User: How does a small protein grip a surface where arginines and lysines lie among aromatic and aliphatic side chains? The target is RNA 2',3'-cyclic phosphodiesterase from Salibacter, and the starting design is a 63-residue minibinder.

Target: MRLFLSIPIGKKIAVKLASCIELFPDDHKLRWIPPANYHITLLFIGETGEQSVGEIKKAVKDVLNSSPSLPQLTFNGFKTVPNNKSKMIWAAYEQSKQWQTFRDNLHYAVIGKGKPDHAVFSPHVTMARVYDKKPIQCPDVSGEMDLTVKPNELILMQSLLKKKGAEYEHIHHFQLP

Starting binder: MEEFIKSLTVEEAHDVAIHLLEDYVMGKIEGKPDEESLENGLKIIKRYKLKEVSLEDVEEVYR

Predicted starting complex, target first:
């Protein structure tokens, strides 16, 4: 099973993000991610035996039970990534110490002990994969709509790699404090 | 996997290759590199001669 922990963004935010697609230049070769698949990846777990799912659920619940309340996620604009190479379009969200600490605690409990290579947790929604090299002008929607994510749950997700893109299955839902 | 790879269009192959490289990179960041995903991603790049996809670009996304 290919697993990850997801922060669902909610239907209202997904619809608002999808409505922004029309504001992008239409002269690029790209694939827009279906809005039903919009999410923020909190922790990538990867290939996992079915027998380990119970231990993962317990580890996540234990971290949640010992964690403070988490702040909302503030929208930080549309970005092309990597910088200067436009391979994807992200709806980027602001980083925070609280989310970084929580994600690091999840890594320790779920993945295991050791020194993870601590990449900064950069919350984002992948909106598109880009197939050409032309620079993309991302629209600025600041002040026009509220794209704030106020998460109340986490979802343990299985992803299935398909020709037309990933398909997702919800394995377990966790209530956020 | 071999049959799945052979069945891809060029656009599908580009997307699938990036996805497999992302799995490898995200797993590596977590200390669990998925060598099979890397191997399959590189196979797709070679088979379809994808010039716009590289491991280095995907690594740069998540550094």
């Amino acid at each position: 099973m290919r697993l990850f922990l997801s922060i669902p963004i909610g239907k209202k935010i997904a619809v608002k993000l999808a409505s922004c697609i029309e504001l992008f230049p239409d002269d690029h070769k790209l694939r827009w991610i279906p809005p039903a698949n919009y999410h923020i990846t909190l922790l990538f777990i990867g290939e996992t035996g079915e027998q380990s799912v119970g231990e993962i659920k317990k580890a996540v619940k234990d971290v949640l039970n010992s964690s403070p309340s988490l702040p909302q996620l503030t929208f930080n604009g549309f970005k092309t990534v990597p910088n200067n190479k436009s391979k994807m379009i992200w709806a980027a969200y602001e980083q925070s110490k609280q989310w970084q600490t929580f994600r690091d605690n999840l890594h320790y409990a779920v993945i295991g002990k050791g020194k993870p290579d601590h990449a900064v947790f950069s919350p984002h929604v992948t909106m598109a994969r880009v197939y050409d090299k032309k620079p993309i002008q991302c629209p600025d929607v600041s002040g026009e709509m509220d794209l704030t994510v106020k998460p109340n749950e986490l979802i343990l997700m299985q992803s299935l790699l398909k020709k037309k893109g990933a398909e997702y299955e919800h394995i377990h839902h966790f209530q956020l404090p | 996997m071999e049959e799945f790879i052979k069945s891809l269009t060029v656009e599908e192959a580009h997307d699938v290759a990036i996805h497999l490289l992302e799995d490898y990179v995200m797993g590596k960041i977590e200390g669990k590199p998925d060598e099979e995903s890397l191997e399959n991603g590189l196979k797709i790049i070679k088979r379809y001669k994808l010039k716009e996809v590289s491991l280095e670009d995907v690594e740069e996304v998540y550094r």

Expert: It has to balance pairing with charges against covering nonpolar surface, including the long stems of those basic residues. Every structure and binding effect discussed here is computed, not measured. Each candidate is compared with the baseline, the best design up to that point.

User: The binder's Asp23 pairs with target Arg2, its Glu30 pairs with Arg103 and hydrogen-bonds to His107, and both touch Phe44. What do D23S and E30R do?

Expert: Predicted binding is reduced, and no reliable pose emerges. Removing acids that face arginines probably costs attraction, though the two effects cannot be separated.

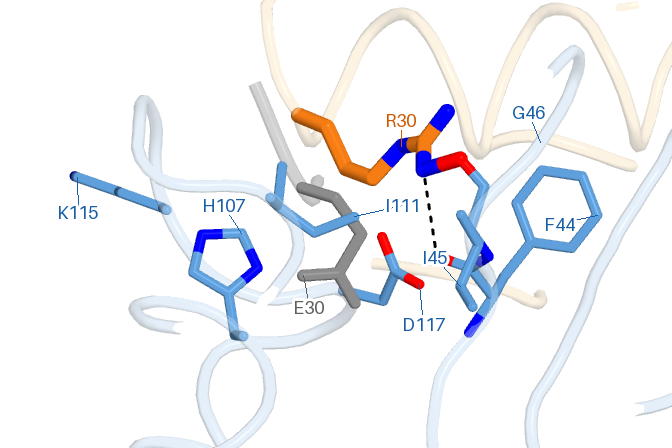
E30R near target Phe44, His107 and Ile111, with the old side chain gray, the new one orange and target residues blue. In every panel, a dashed line is a polar contact in that particular model; only those that persist from model to model count as bonds in the text.

User: And E30R with G27S, where the binder's Gly27 only grazes target Phe44?

Expert: The modelled interface deteriorates, leaving the binder's placement uncertain. Repulsion between the new arginine and target Arg103 is plausible, but serine may contribute.

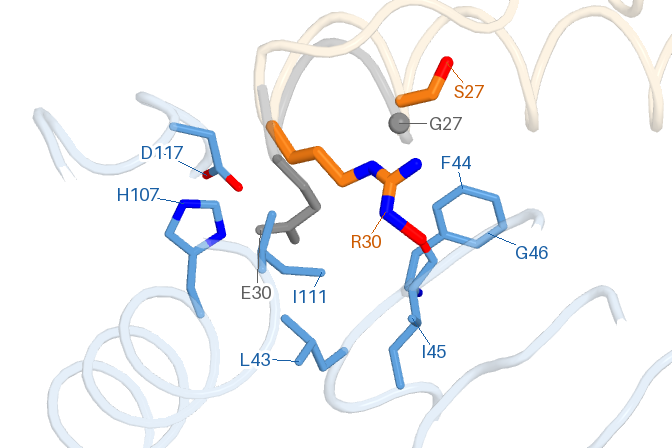
E30R and G27S near target Phe44, His107 and Ile111.

User: Binder Phe4 rests against target Leu161, Lys162 and Lys163, while binder Asp57 pairs with Lys85. What about F4W with D57E?

Expert: Predicted binding is reduced, with no dependable pose. Both substitutions keep the chemistry but enlarge the side chain, so fit may be the problem.

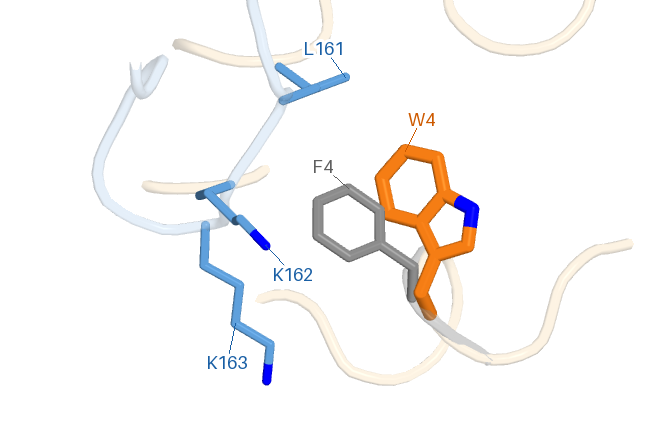
F4W overlaid on the earlier pose, beside target Leu161, Lys162 and Lys163.

User: The binder's Ile29 just brushes target Arg103, Asp117 and Ala119. How does I29A fare?

Expert: Predicted binding is greatly reduced, and the complex becomes uncertain. Such light contacts do not explain this; perhaps a larger side chain helps support the end of the binder's second helix.

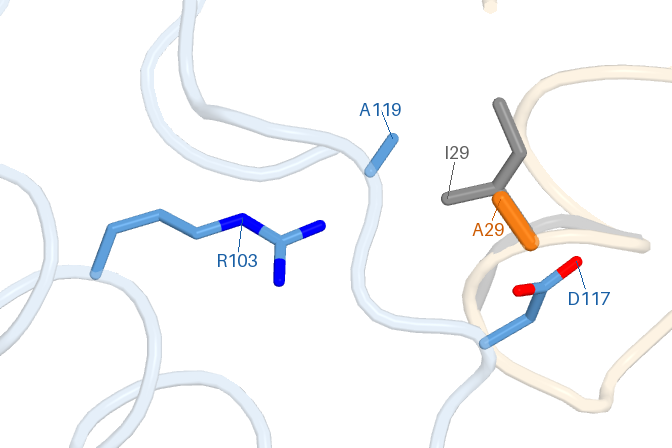
I29A overlaid on the earlier pose, near target Arg103, Asp117 and Ala119.

User: Binder Glu12 lies against target Lys163, and binder Glu60 touches Pro82 and pairs with Lys85. What follows from E12W and E60K?

Expert: The modelled interface deteriorates sharply, with no trustworthy arrangement. Both acids sit beside target lysines, so losing one and reversing the other probably spoils the charge match.

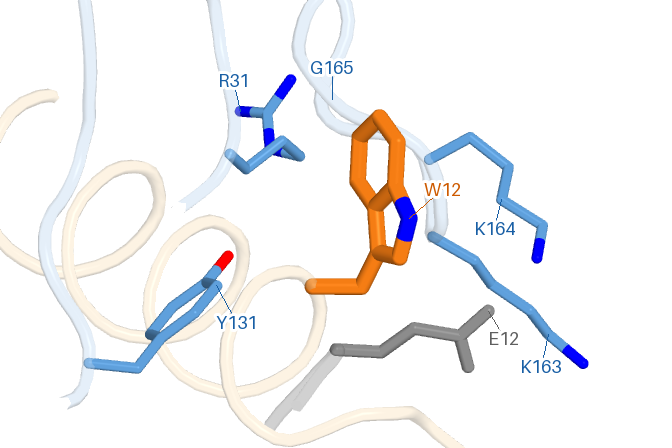
E12W overlaid on the earlier pose, near target Lys163 and Lys164.

User: Suppose the binder's Glu30, by target Arg103, and Glu60, by Lys85, undergo E30D and E60M?

Expert: Predicted binding is much reduced, and the pose is unresolved. Aspartate may be too short to reach both Arg103 and His107, and methionine cannot form a salt bridge; either could be responsible.

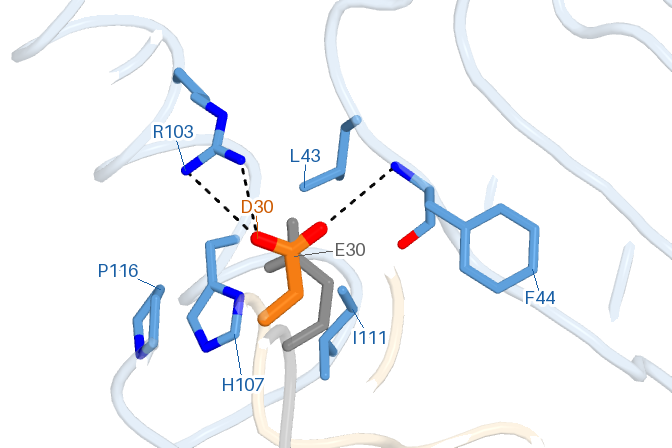
E30D near target Phe44, Arg103 and His107.

User: Binder Ser7 hydrogen-bonds to target Lys163, which Glu12 also touches. What of S7D with E12Y?

Expert: The modelled interface deteriorates markedly, and no convincing pose remains. An acid at position 7 may be a poor replacement for the serine's hydrogen bonding and the acid at 12 together.

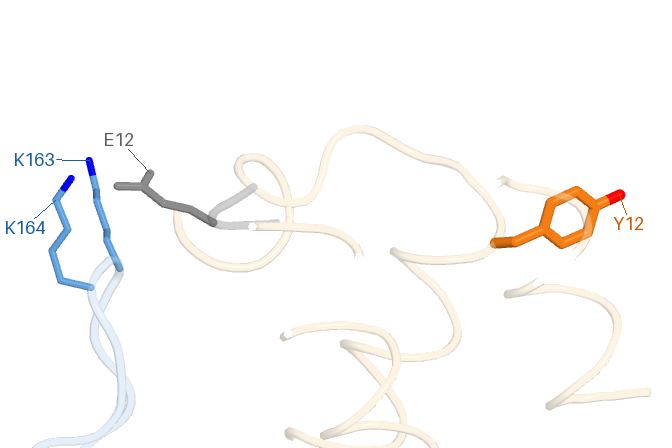
E12Y overlaid on the earlier pose, beside target Lys163 and Lys164.

User: The binder's His19 hydrogen-bonds to target Arg2 and touches Leu161; its Met26 lies on Phe44. What happens with H19D and M26I?

Expert: Predicted binding is strongly reduced, without a reliable pose. Histidine's contacts may be missed, or branched isoleucine may fit the ring less well than flexible methionine.

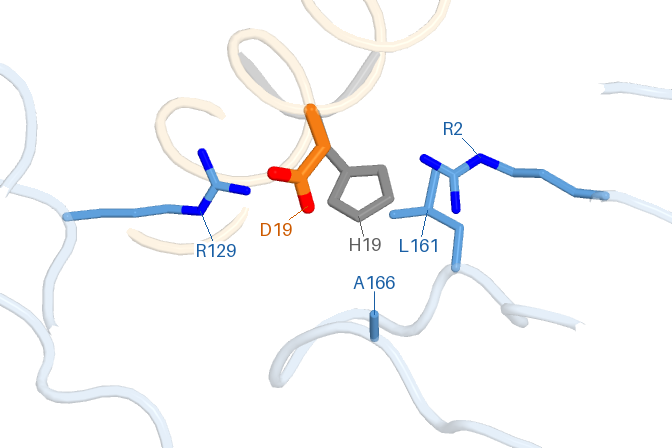
H19D overlaid on the earlier pose, near target Arg2, Arg129 and Leu161.

User: Binder Ile18 leans on target Arg129. What if I18Y accompanies M26E, at the Phe44 contact?

Expert: The modelled interface deteriorates severely, leaving the placement in doubt. A carboxylate is probably a poor partner for the face of Phe44, and tyrosine's own effect is unknown.

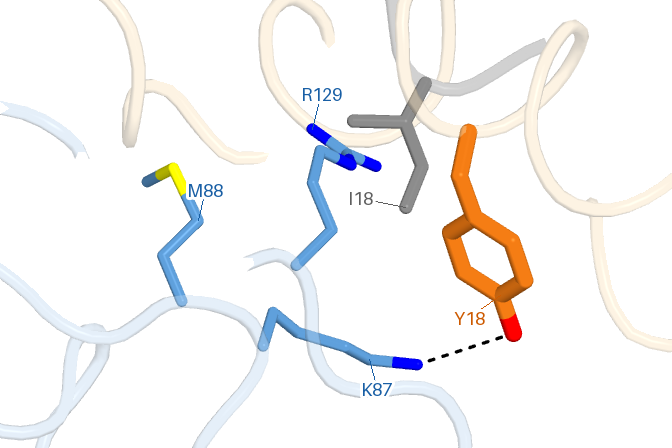
I18Y near target Lys87, Met88 and Arg129.

User: What about I18W at that Arg129 contact, with I29R where the binder grazes target Ala119?

Expert: Predicted binding is improved, and this candidate becomes the baseline. Binder Trp18 spreads across target Lys87, Met88 and Arg129, while binder Arg29 touches Ala119 and hydrogen-bonds to the Val120 backbone. Target Arg2 trades the binder's His19 for its Asp34 and Ser37. A broad ring over long side chains and a new backbone anchor could both help.

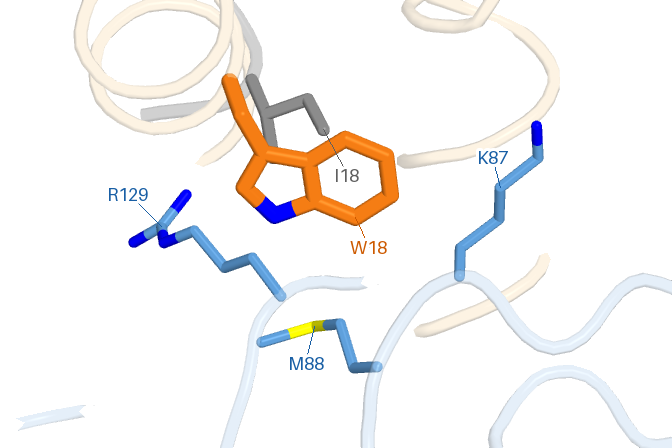
I18W near target Lys87, Met88 and Arg129.

User: Binder His14 touches target Tyr131, and binder Glu22 pairs with Arg129. How do H14E and E22F compare?

Expert: Predicted binding is greatly reduced. Glu14 still meets Tyr131, and Phe22 reaches target Phe44, but the Arg129 salt bridge goes, as does binder Asp34's with Arg2. The added ring contact apparently cannot offset the weaker charge pairing.

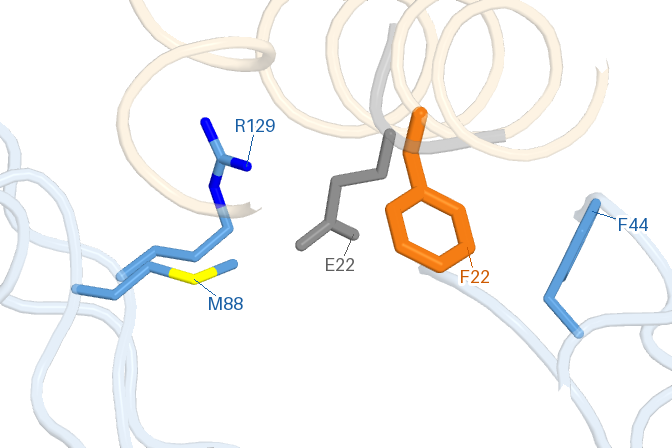
E22F near target Phe44, Met88 and Arg129.

User: In this baseline, the binder's His19 touches only target Leu161. What does H19D do alone?

Expert: The modelled interface improves, so the substitution is carried forward. Asp19 forms a salt bridge with target Arg129, which binder Glu22 relinquishes. An acid probably suits this basic neighborhood better. The earlier loss with H19D may therefore reflect M26I, or the different background, in which His19 still bonded to Arg2.

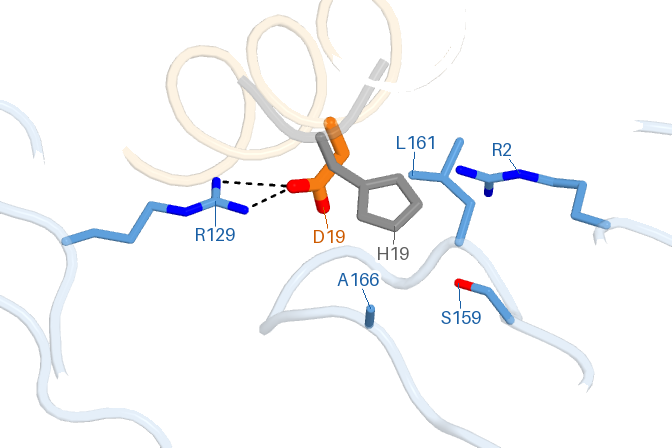
H19D near target Arg2, Arg129 and Leu161.

User: Binder Asp15 pairs with target Arg31 and Arg129 and hydrogen-bonds to Tyr131; Trp18 covers target Lys87, Met88 and Arg129. What about D15I with W18F?

Expert: Predicted binding is essentially unchanged, and the baseline stays. Ile15 settles against target Arg31 and Lys164, while Phe18 keeps Met88 and Arg129 but loses Lys87. Nonpolar contact may make up for the lost polar bonds, or the substitutions may offset each other.

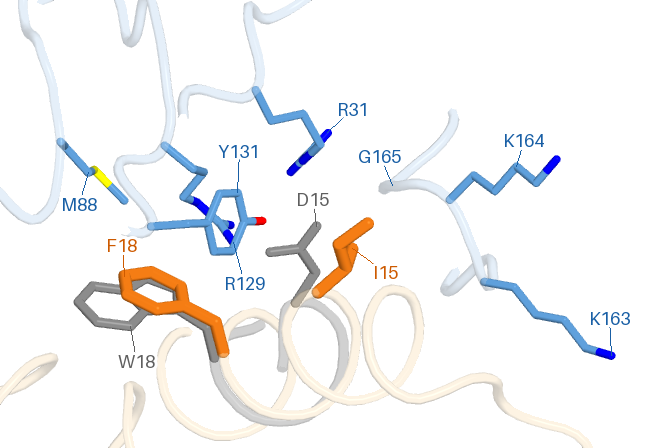
D15I and W18F near target Arg31, Met88, Arg129 and Lys164.

User: And M26K alone, where the binder's methionine meets target Phe44?

Expert: Predicted binding is sharply reduced. Lys26 still touches Phe44, so contact alone does not explain the loss. A charge is probably costly on this nonpolar patch, which also fits the glutamate candidate.

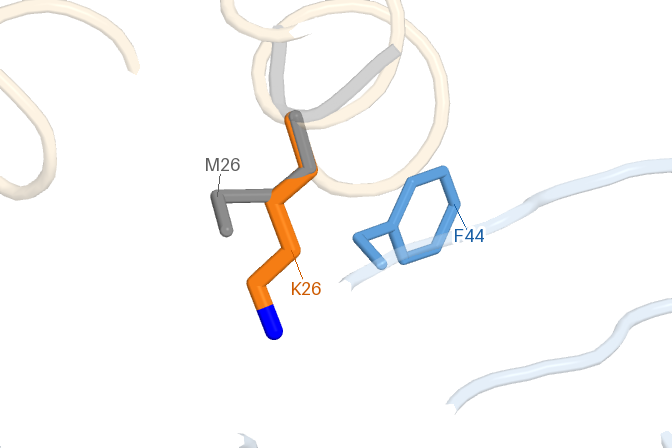
M26K beside target Phe44.

User: What if H14K, at target Tyr131, joins D15I, which replaces the binder's acid facing Arg31 and Arg129?

Expert: The modelled interface improves, giving a new baseline. Lys14 lies along Tyr131, Ile15 contacts Arg31 and Lys164, and binder Val16 gains target Lys163, although binder Glu52 loses its bonds to Lys87 and Lys133. Isoleucine plausibly suits the stems of the basic residues. Compared with the earlier D15I candidate, this one both gains Lys14 and keeps Trp18, so credit cannot be assigned.

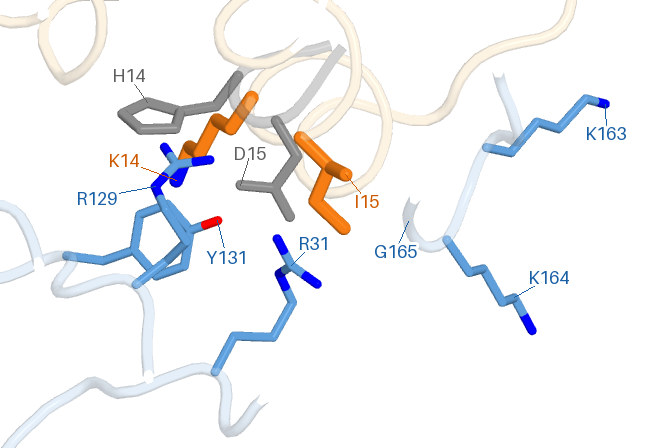
D15I and H14K near target Arg31, Tyr131 and Lys164.

User: Binder Glu12 still rests on target Lys163. What does E12L do?

Expert: Predicted binding is much reduced. Leu12 touches Lys163 and Lys164, but binder Ile15 and Val16 lose their contacts with those lysines. Glutamate probably offers useful attraction to this loop even without a modelled salt bridge, consistent with the tryptophan and tyrosine candidates.

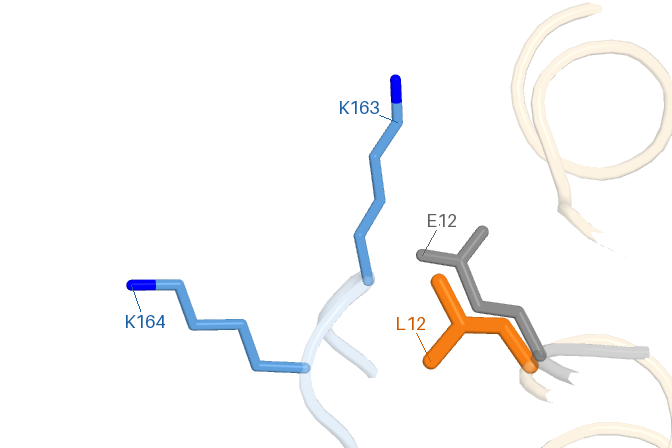
E12L beside target Lys163 and Lys164.

User: The binder's Glu52 now only skims target Lys87, and its Asp57 pairs with that lysine. What about E52L with D57N?

Expert: The modelled interface deteriorates greatly, and no pose is credible. Neutralizing both acids probably leaves Lys87 without a charged partner, though leucine could also disturb the binder's loop.

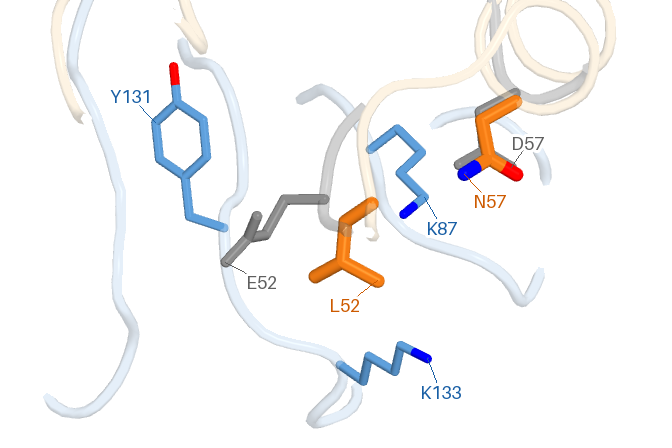
D57N and E52L overlaid on the earlier pose, near target Lys87, Tyr131 and Lys133.

User: Which design is best overall?

Expert: The one carrying H14K, D15I, I18W, H19D and I29R. Its predicted binding is greatly improved over the start, and its modelled interface is confident.

Final binder: MEEFIKSLTVEEAKIVAWDLLEDYVMGKREGKPDEESLENGLKIIKRYKLKEVSLEDVEEVYR

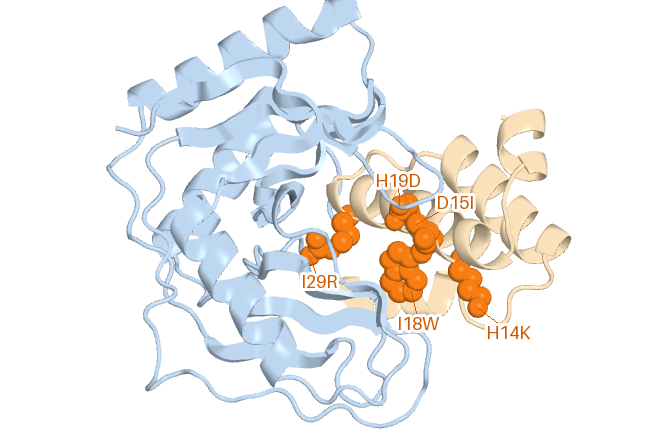
The final complex, with the target pale blue, the binder pale orange and side chains that differ from the start as orange spheres.

User: What does this target want from a binder?

Expert: The predictions favor a second helix that mixes acids with nonpolar cover. Binder Asp23 pairs with target Arg2, Glu30 meets Arg103 and His107, and Glu12 sits by Lys163. Aspartate is favored at 19, although its Arg129 salt bridge is absent from the final model. Uncharged Met26 suits target Phe44, and long Arg29 reaches the Val120 backbone. The binder's Lys14, Ile15 and Trp18, each introduced alongside another substitution, cover target Tyr131, Arg31 and Met88 respectively.

On the flanks, binder Phe4, Ser7, Val16 and Leu20 hold the target's Leu161 to Lys163 stretch. Binder Asp57 and Glu60 pair with Lys87 and Lys85, while Val61 and Tyr62 rest on Trp90.

The predictions most clearly disfavor lysine at binder position 26, leucine at 12 and alanine at 29. Paired substitutions also caution against altering the acids at 23, 30, 57 and 60. Since the acid at 15 can be replaced, the preference appears to be for charge in particular places, with nonpolar contact in between.